Student: The target is an Immunity protein 30 domain-containing protein from Alteromonadales.

Target sequence: MKILQYGNEYLDSLLEGNPESLAYLFHTRIVKWNEPLVSEDECTYGLFNDVEESIKPYIAFDLIPAALDILHSCKKPSEIDCALWLLLGLIESTQTTEIPPALKSSIQHINELAKSSGESQINTVKSISEYYRNGL

Starting nanobody, numbered sequentially along its chain: EVQLVESGGGLVQAGGSLRLSCVASGITDGLYSMAWYRQPPGNERDWVATIIAKYTIYADSVKGRFTVSRDNAKNTLYLQMNSLEPEDTATYYCWDISDDIWGQGTLVTVSS

Tutor: Every structure and binding outcome here comes from computational prediction, not measurement.

Student: The binder's Asp29, in CDR1, only grazes target Lys75. Does Asp29Asn hurt predicted binding?

Tutor: No, it is essentially unchanged, so the starting design remains the baseline. Asn29 rests against Lys75, and binder Asp96 and Asp99 form salt bridges to that lysine, while binder Gly30 loses its backbone hydrogen bond to it. These changes may cancel out.

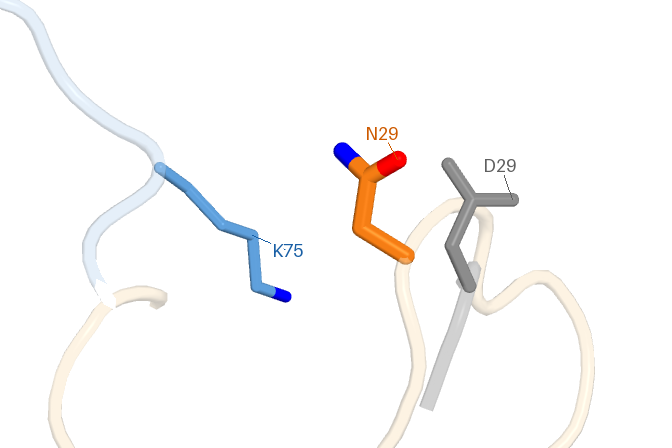
Asp29Asn beside target Lys75, with the old side chain gray, the new one orange and target residues blue. These views use one predicted model apiece and draw its polar contacts as dashes; the text goes by what most predictions agree on, which may be fewer bonds.

Student: In CDR2, Thr50 touches target His27. Tyr55 lies against target Pro19, Glu20, Ala23, Ala66 and Asp69, and hydrogen-bonds to Asp69. Would Thr50His/Tyr55Arg compromise the binder's hold?

Tutor: Yes, the predicted hold is far weaker, and no reliable pose emerges. Arginine may fit poorly where a flat ring lay, or histidine may crowd His27, but the pair cannot tell us which matters.

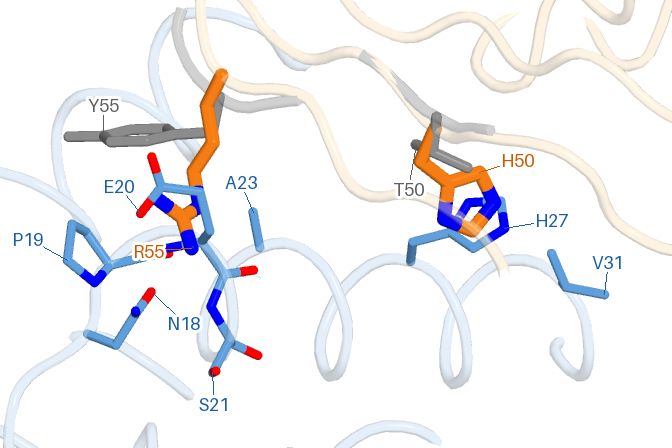
Thr50His/Tyr55Arg laid onto the earlier pose, near target Pro19, Glu20, Ala23, His27 and Val31.

Student: Will Tyr55Val alone, replacing that ring and its hydroxyl, let the binder engage more strongly?

Tutor: No, it is predicted to engage far less strongly, and its placement is uncertain. Valine is probably too short to cover this helical surface, and its side chain cannot hydrogen-bond to target Asp69.

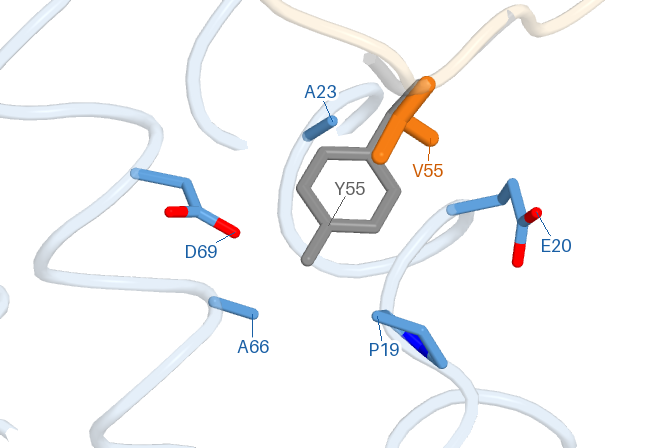
Tyr55Val laid onto the earlier pose, near target Pro19, Glu20, Ala23, Ala66 and Asp69.

Student: Ser98, in CDR3, hydrogen-bonds to target Glu79 and makes a backbone hydrogen bond with target Lys76. Does Ser98Arg hurt binding?

Tutor: Yes, predicted binding falls, with no trustworthy pose to inspect. Arginine could in principle pair with Glu79, but the site may suit a short hydroxyl better than a long charged chain.

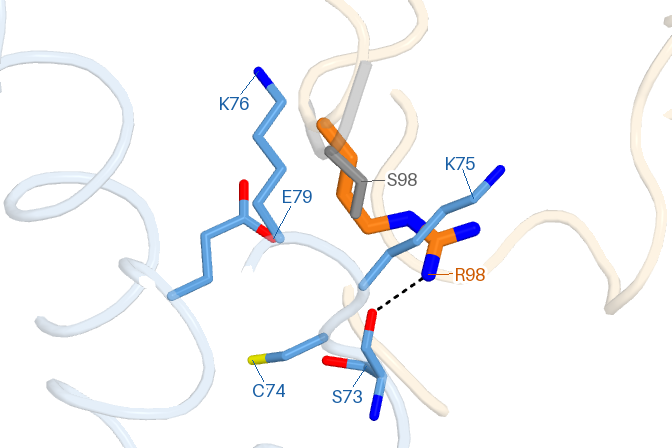
Ser98Arg near target Ser73, Cys74, Lys75, Lys76 and Glu79.

Student: Tyr32, in CDR1, leans on target Ser73. Would Tyr32Arg/Ser98Lys, which also replaces the serine bonded to Glu79, compromise the hold?

Tutor: Yes, severely in the prediction, which settles on no dependable pose. Two new positive charges near target Lys75 and Lys76 could be repelled, though neither edit can be blamed individually.

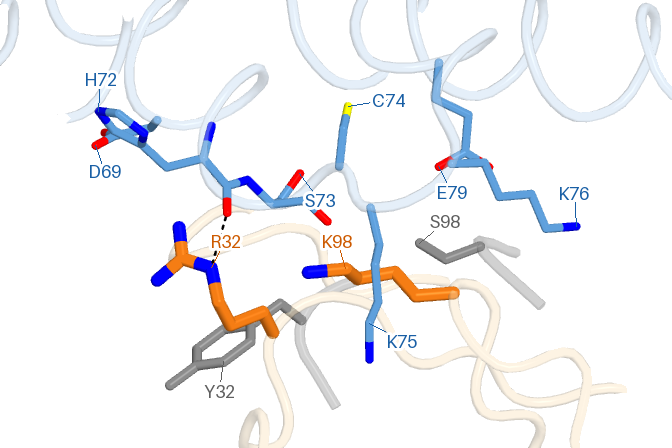
Tyr32Arg/Ser98Lys near target Asp69, Ser73, Lys75, Lys76 and Glu79.

Student: Next to Ser98, Asp99 just brushes target Lys76. Will Ser98Pro/Asp99Leu strengthen engagement?

Tutor: No, predicted engagement weakens, and the binding geometry is unresolved. Proline lacks serine's hydroxyl and backbone NH, while leucine removes a negative charge near the target's lysines. Either could contribute.

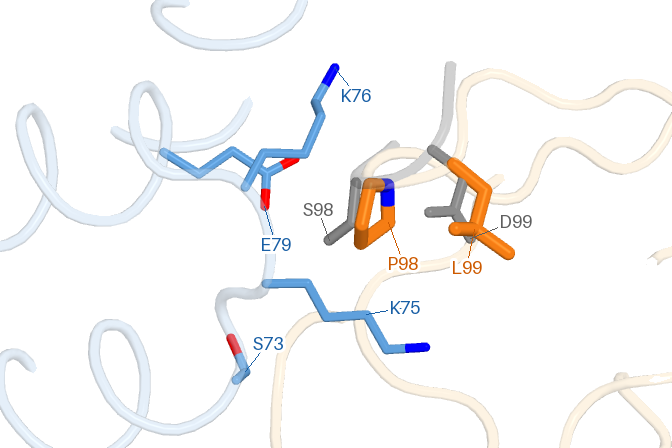
Ser98Pro/Asp99Leu near target Ser73, Lys75, Lys76 and Glu79.

Student: Does Asp29Ala/Ser98Tyr hurt binding? It changes the aspartate grazing target Lys75 and the serine bonded to Lys76 and Glu79.

Tutor: Yes, the predicted loss is large, and the pose is unreliable. Position 29 tolerated asparagine, so I suspect the bulky tyrosine, although alanine's part is not separated out.

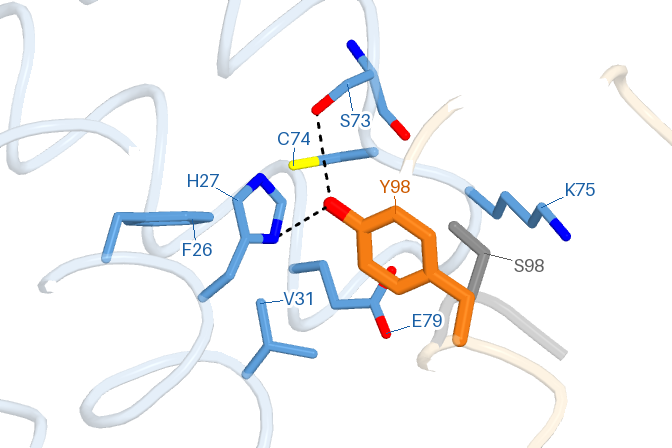
The Ser98Tyr edit of this pair, near target Phe26, His27, Val31, Lys75 and Glu79.

Student: Ile97, in CDR3, makes only glancing contact with target His27, Ile30, Lys76 and Glu79. Would Ile97His loosen the hold?

Tutor: Unlikely; the predicted hold stays about the same, and the baseline stands. His97 sits against Ile30 and hydrogen-bonds to Glu79. Elsewhere, binder Trp47 and Ile57 reach His27, but Gly30 loses its bond to target Lys75 and Ile52 leaves target Ala23. An added hydrogen bond need not bring a net gain.

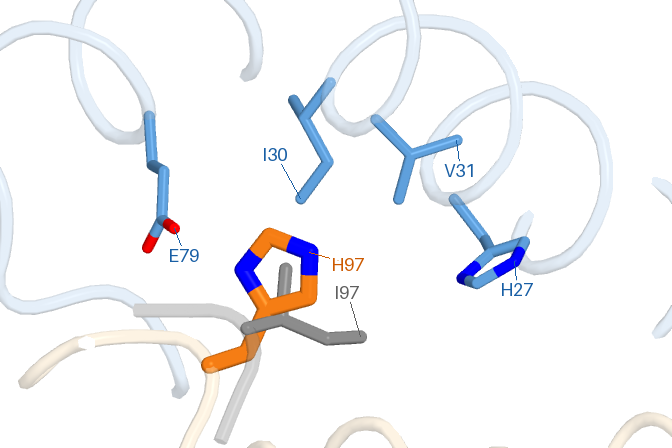
Ile97His near target His27, Ile30, Val31 and Glu79.

Student: Will Ser98Asp, a short acid in place of the serine bonded to target Lys76 and Glu79, strengthen engagement?

Tutor: No, the prediction is for weaker engagement, without a convincing pose. Aspartate may be repelled by Glu79. Since arginine also loses ground, serine's small size and neutral hydroxyl seem more useful than either charge.

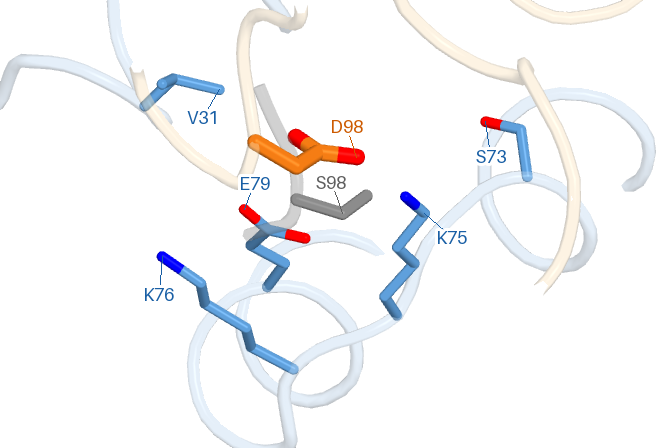
Ser98Asp near target Val31, Ser73, Lys75, Lys76 and Glu79.

Student: Ile57, in CDR2, contacts target Glu20 and Tyr24, while Asp100, in CDR3, scarcely reaches target Lys76. Does Ile57Val/Asp100Glu hurt binding?

Tutor: No, it helps predicted binding, and this variant becomes the baseline. Val57 keeps both contacts and adds target Tyr10. Glu100 forms a salt bridge with Lys76, plausibly because it is one carbon longer than aspartate. Binder Asp99 also pairs with target Lys75, which loses its bond to Gly30. This variant alone cannot divide the credit between the edits.

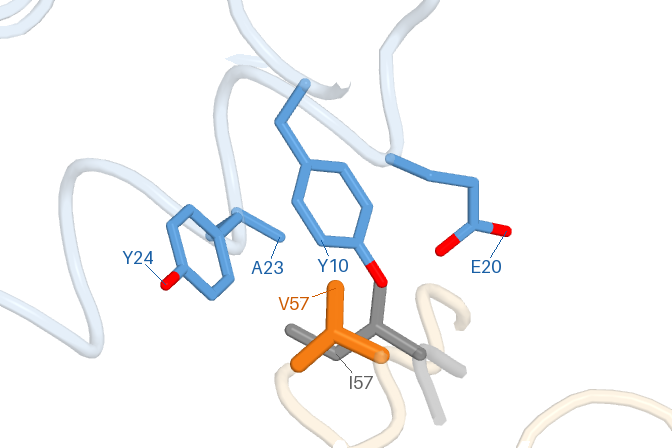
The Ile57Val edit of this pair, near target Tyr10, Glu20, Ala23 and Tyr24.

Student: Ser33, in CDR1, has only faint contact with target Ser73. Would Ser33Met compromise the new baseline's hold?

Tutor: Unlikely; the predicted hold tightens greatly, so Met33 joins Val57 and Glu100 in the baseline. It nestles against target Phe26, Ser73, Cys74 and Glu79. Its long, flexible, nonpolar side chain probably fills space that serine left empty. Binder Asp46, Trp47 and Trp102 also pick up contacts at the target's N-terminus.

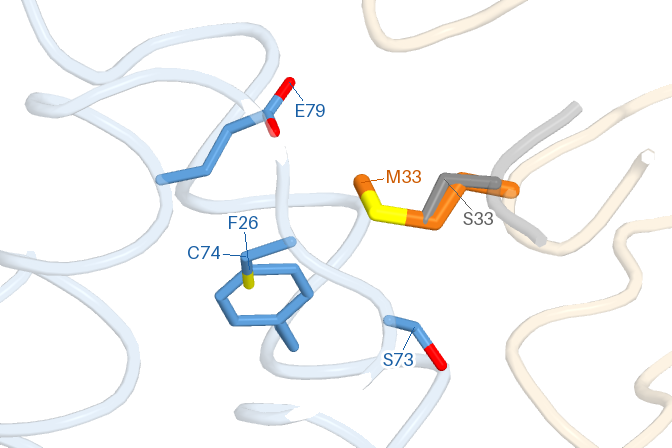
Ser33Met among target Phe26, Ser73, Cys74 and Glu79.

Student: Its neighbor Tyr32 still rests on target Ser73. Will Tyr32Asp let the binder engage more strongly?

Tutor: No, about as strongly in the prediction, so the baseline keeps tyrosine. Asp32 also touches Ser73, suggesting that this contact needs no aromatic ring. Binder Lys63 gains a salt bridge to target Glu9, while Asp46 and Trp47 lose their N-terminal contacts.

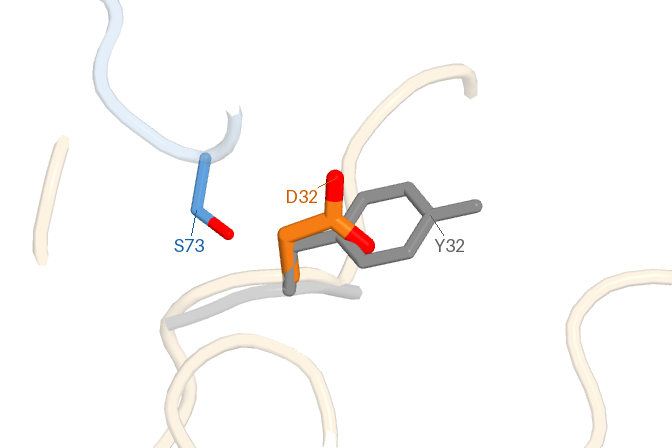
Tyr32Asp beside target Ser73.

Student: Tyr58, in CDR2, makes a backbone hydrogen bond with target Tyr10. Does Tyr58Met hurt binding?

Tutor: No, predicted binding is much the same, and the baseline is unchanged. Met58 makes the same bond. A main-chain interaction can survive a side-chain swap, which probably explains the tolerance.

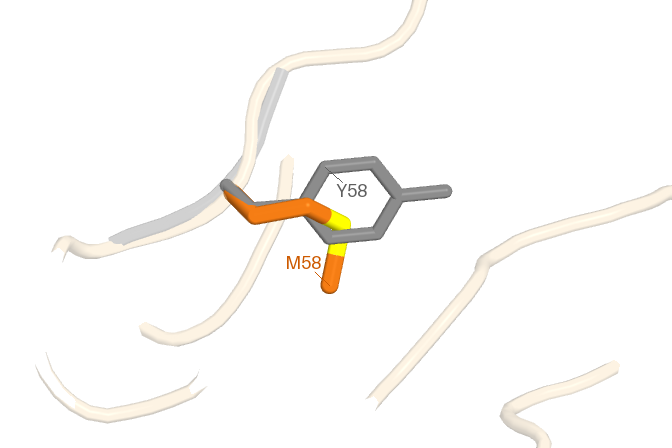
Tyr58Met, with no target residue close enough to be drawn.

Student: Thr50 now both touches and hydrogen-bonds to target His27, and Ser98 still bonds to target Lys76 and Glu79. Would Thr50Ser/Ser98Arg compromise the hold?

Tutor: Yes, the modelled hold weakens. Ser50 keeps the hydrogen bond but, lacking threonine's methyl group, no longer packs against His27. Arg98 gives up both of serine's bonds, instead lying against target Lys75 and bonding to the backbone of target Ser73. Arginine was unfavorable alone earlier, so it probably contributes, though Ser50 may too.

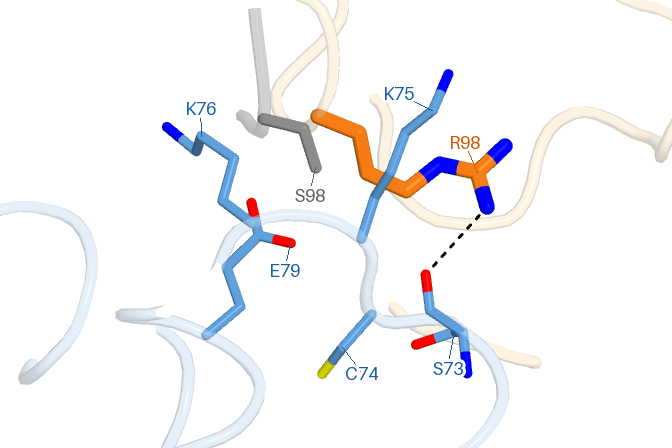
The Ser98Arg edit of this pair, near target Ser73, Cys74, Lys75, Lys76 and Glu79.

Student: Ala53, in CDR2, touches target Asp69, and Tyr55 still bonds to Asp69 while covering the patch around Pro19 and Ala66. Will Ala53Arg/Tyr55Leu strengthen engagement?

Tutor: No, predicted engagement is far weaker. Arg53 touches Asp69 without forming a salt bridge. Leu55 retains target Pro19, Ala23 and Ala66 and adds Ile70, but loses Glu20 and Asp69, hydrogen bond included. Binder Ile52 also leaves target His27. Together with the valine result, this suggests that nonpolar contact alone cannot replace tyrosine, though Arg53 may share the blame.

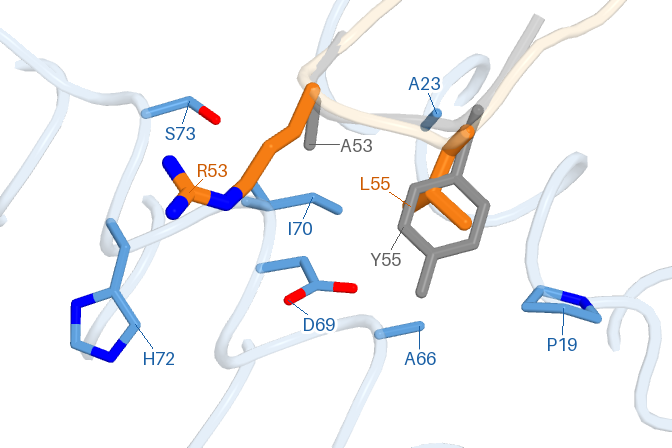
Ala53Arg/Tyr55Leu near target Pro19, Ala23, Ala66, Asp69 and Ile70.

Student: In the baseline, Val57 contacts target Tyr10 and Tyr24. Does Val57Ile, restoring the original residue, hurt binding?

Tutor: No, predicted binding improves, and this becomes the baseline. Ile57 keeps both tyrosines and also reaches target Glu20, Ala23 and His27, so its extra carbon probably fills the site better. Binder Trp47 gains His27, and Lys63 gains target Glu9 and Tyr10, while Asp46 and Trp47 lose their N-terminal contacts. This hints that Glu100 drove the earlier paired gain, although Met33 has since changed the context.

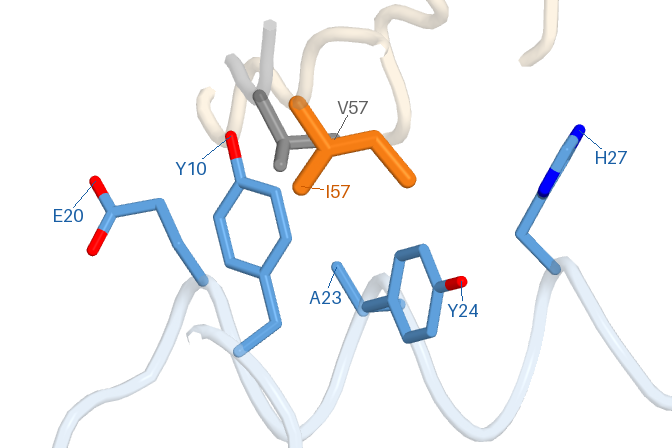
Val57Ile among target Tyr10, Glu20, Ala23, Tyr24 and His27.

Student: Which design is best overall?

Tutor: This last one, which differs from the start only by Ser33Met/Asp100Glu. It is predicted to bind far better, with a confidently modelled interface.

Final sequence: EVQLVESGGGLVQAGGSLRLSCVASGITDGLYMMAWYRQPPGNERDWVATIIAKYTIYADSVKGRFTVSRDNAKNTLYLQMNSLEPEDTATYYCWDISDEIWGQGTLVTVSS

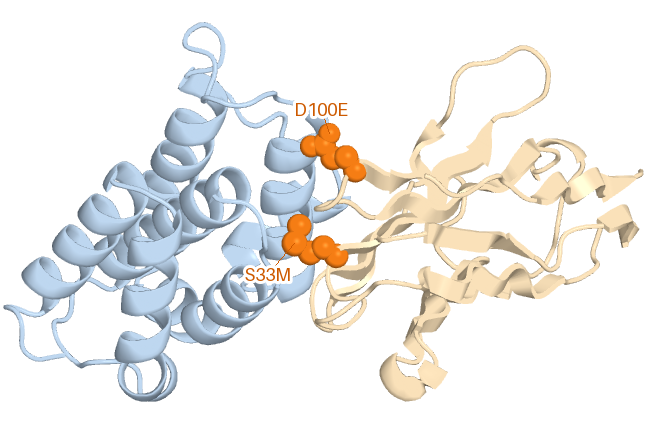
The whole final complex, with the target pale blue, the binder pale orange and the side chains that differ from the start as orange spheres.

Student: What does this target want from a binder?

Tutor: The predictions favor close packing against its helices. Binder position 33 suits a long nonpolar side chain, methionine, reaching target Phe26 and Cys74. Position 55 favors tyrosine, whose ring covers the patch around target Pro19, Ala23 and Ala66 while its hydroxyl can bond to Asp69. With Met33 present, isoleucine beats valine at 57, between target Tyr10 and Tyr24. Binder Trp47, Thr50 and Ile52 surround target His27, though none was edited alone.

At the target's loop, the favored arrangement is a small, neutral serine at binder position 98, bonding to Glu79, followed by acidic Asp99 and Glu100, pairing with Lys75 and Lys76. Positions 29, 32, 58 and 97 each tolerate a substitution without a clear gain. The predictions argue against swapping Tyr55 for an aliphatic residue or arginine, putting bulk, charge or proline at 98, and adding positive charges near the target's two loop lysines, although several of those warnings rest on paired edits.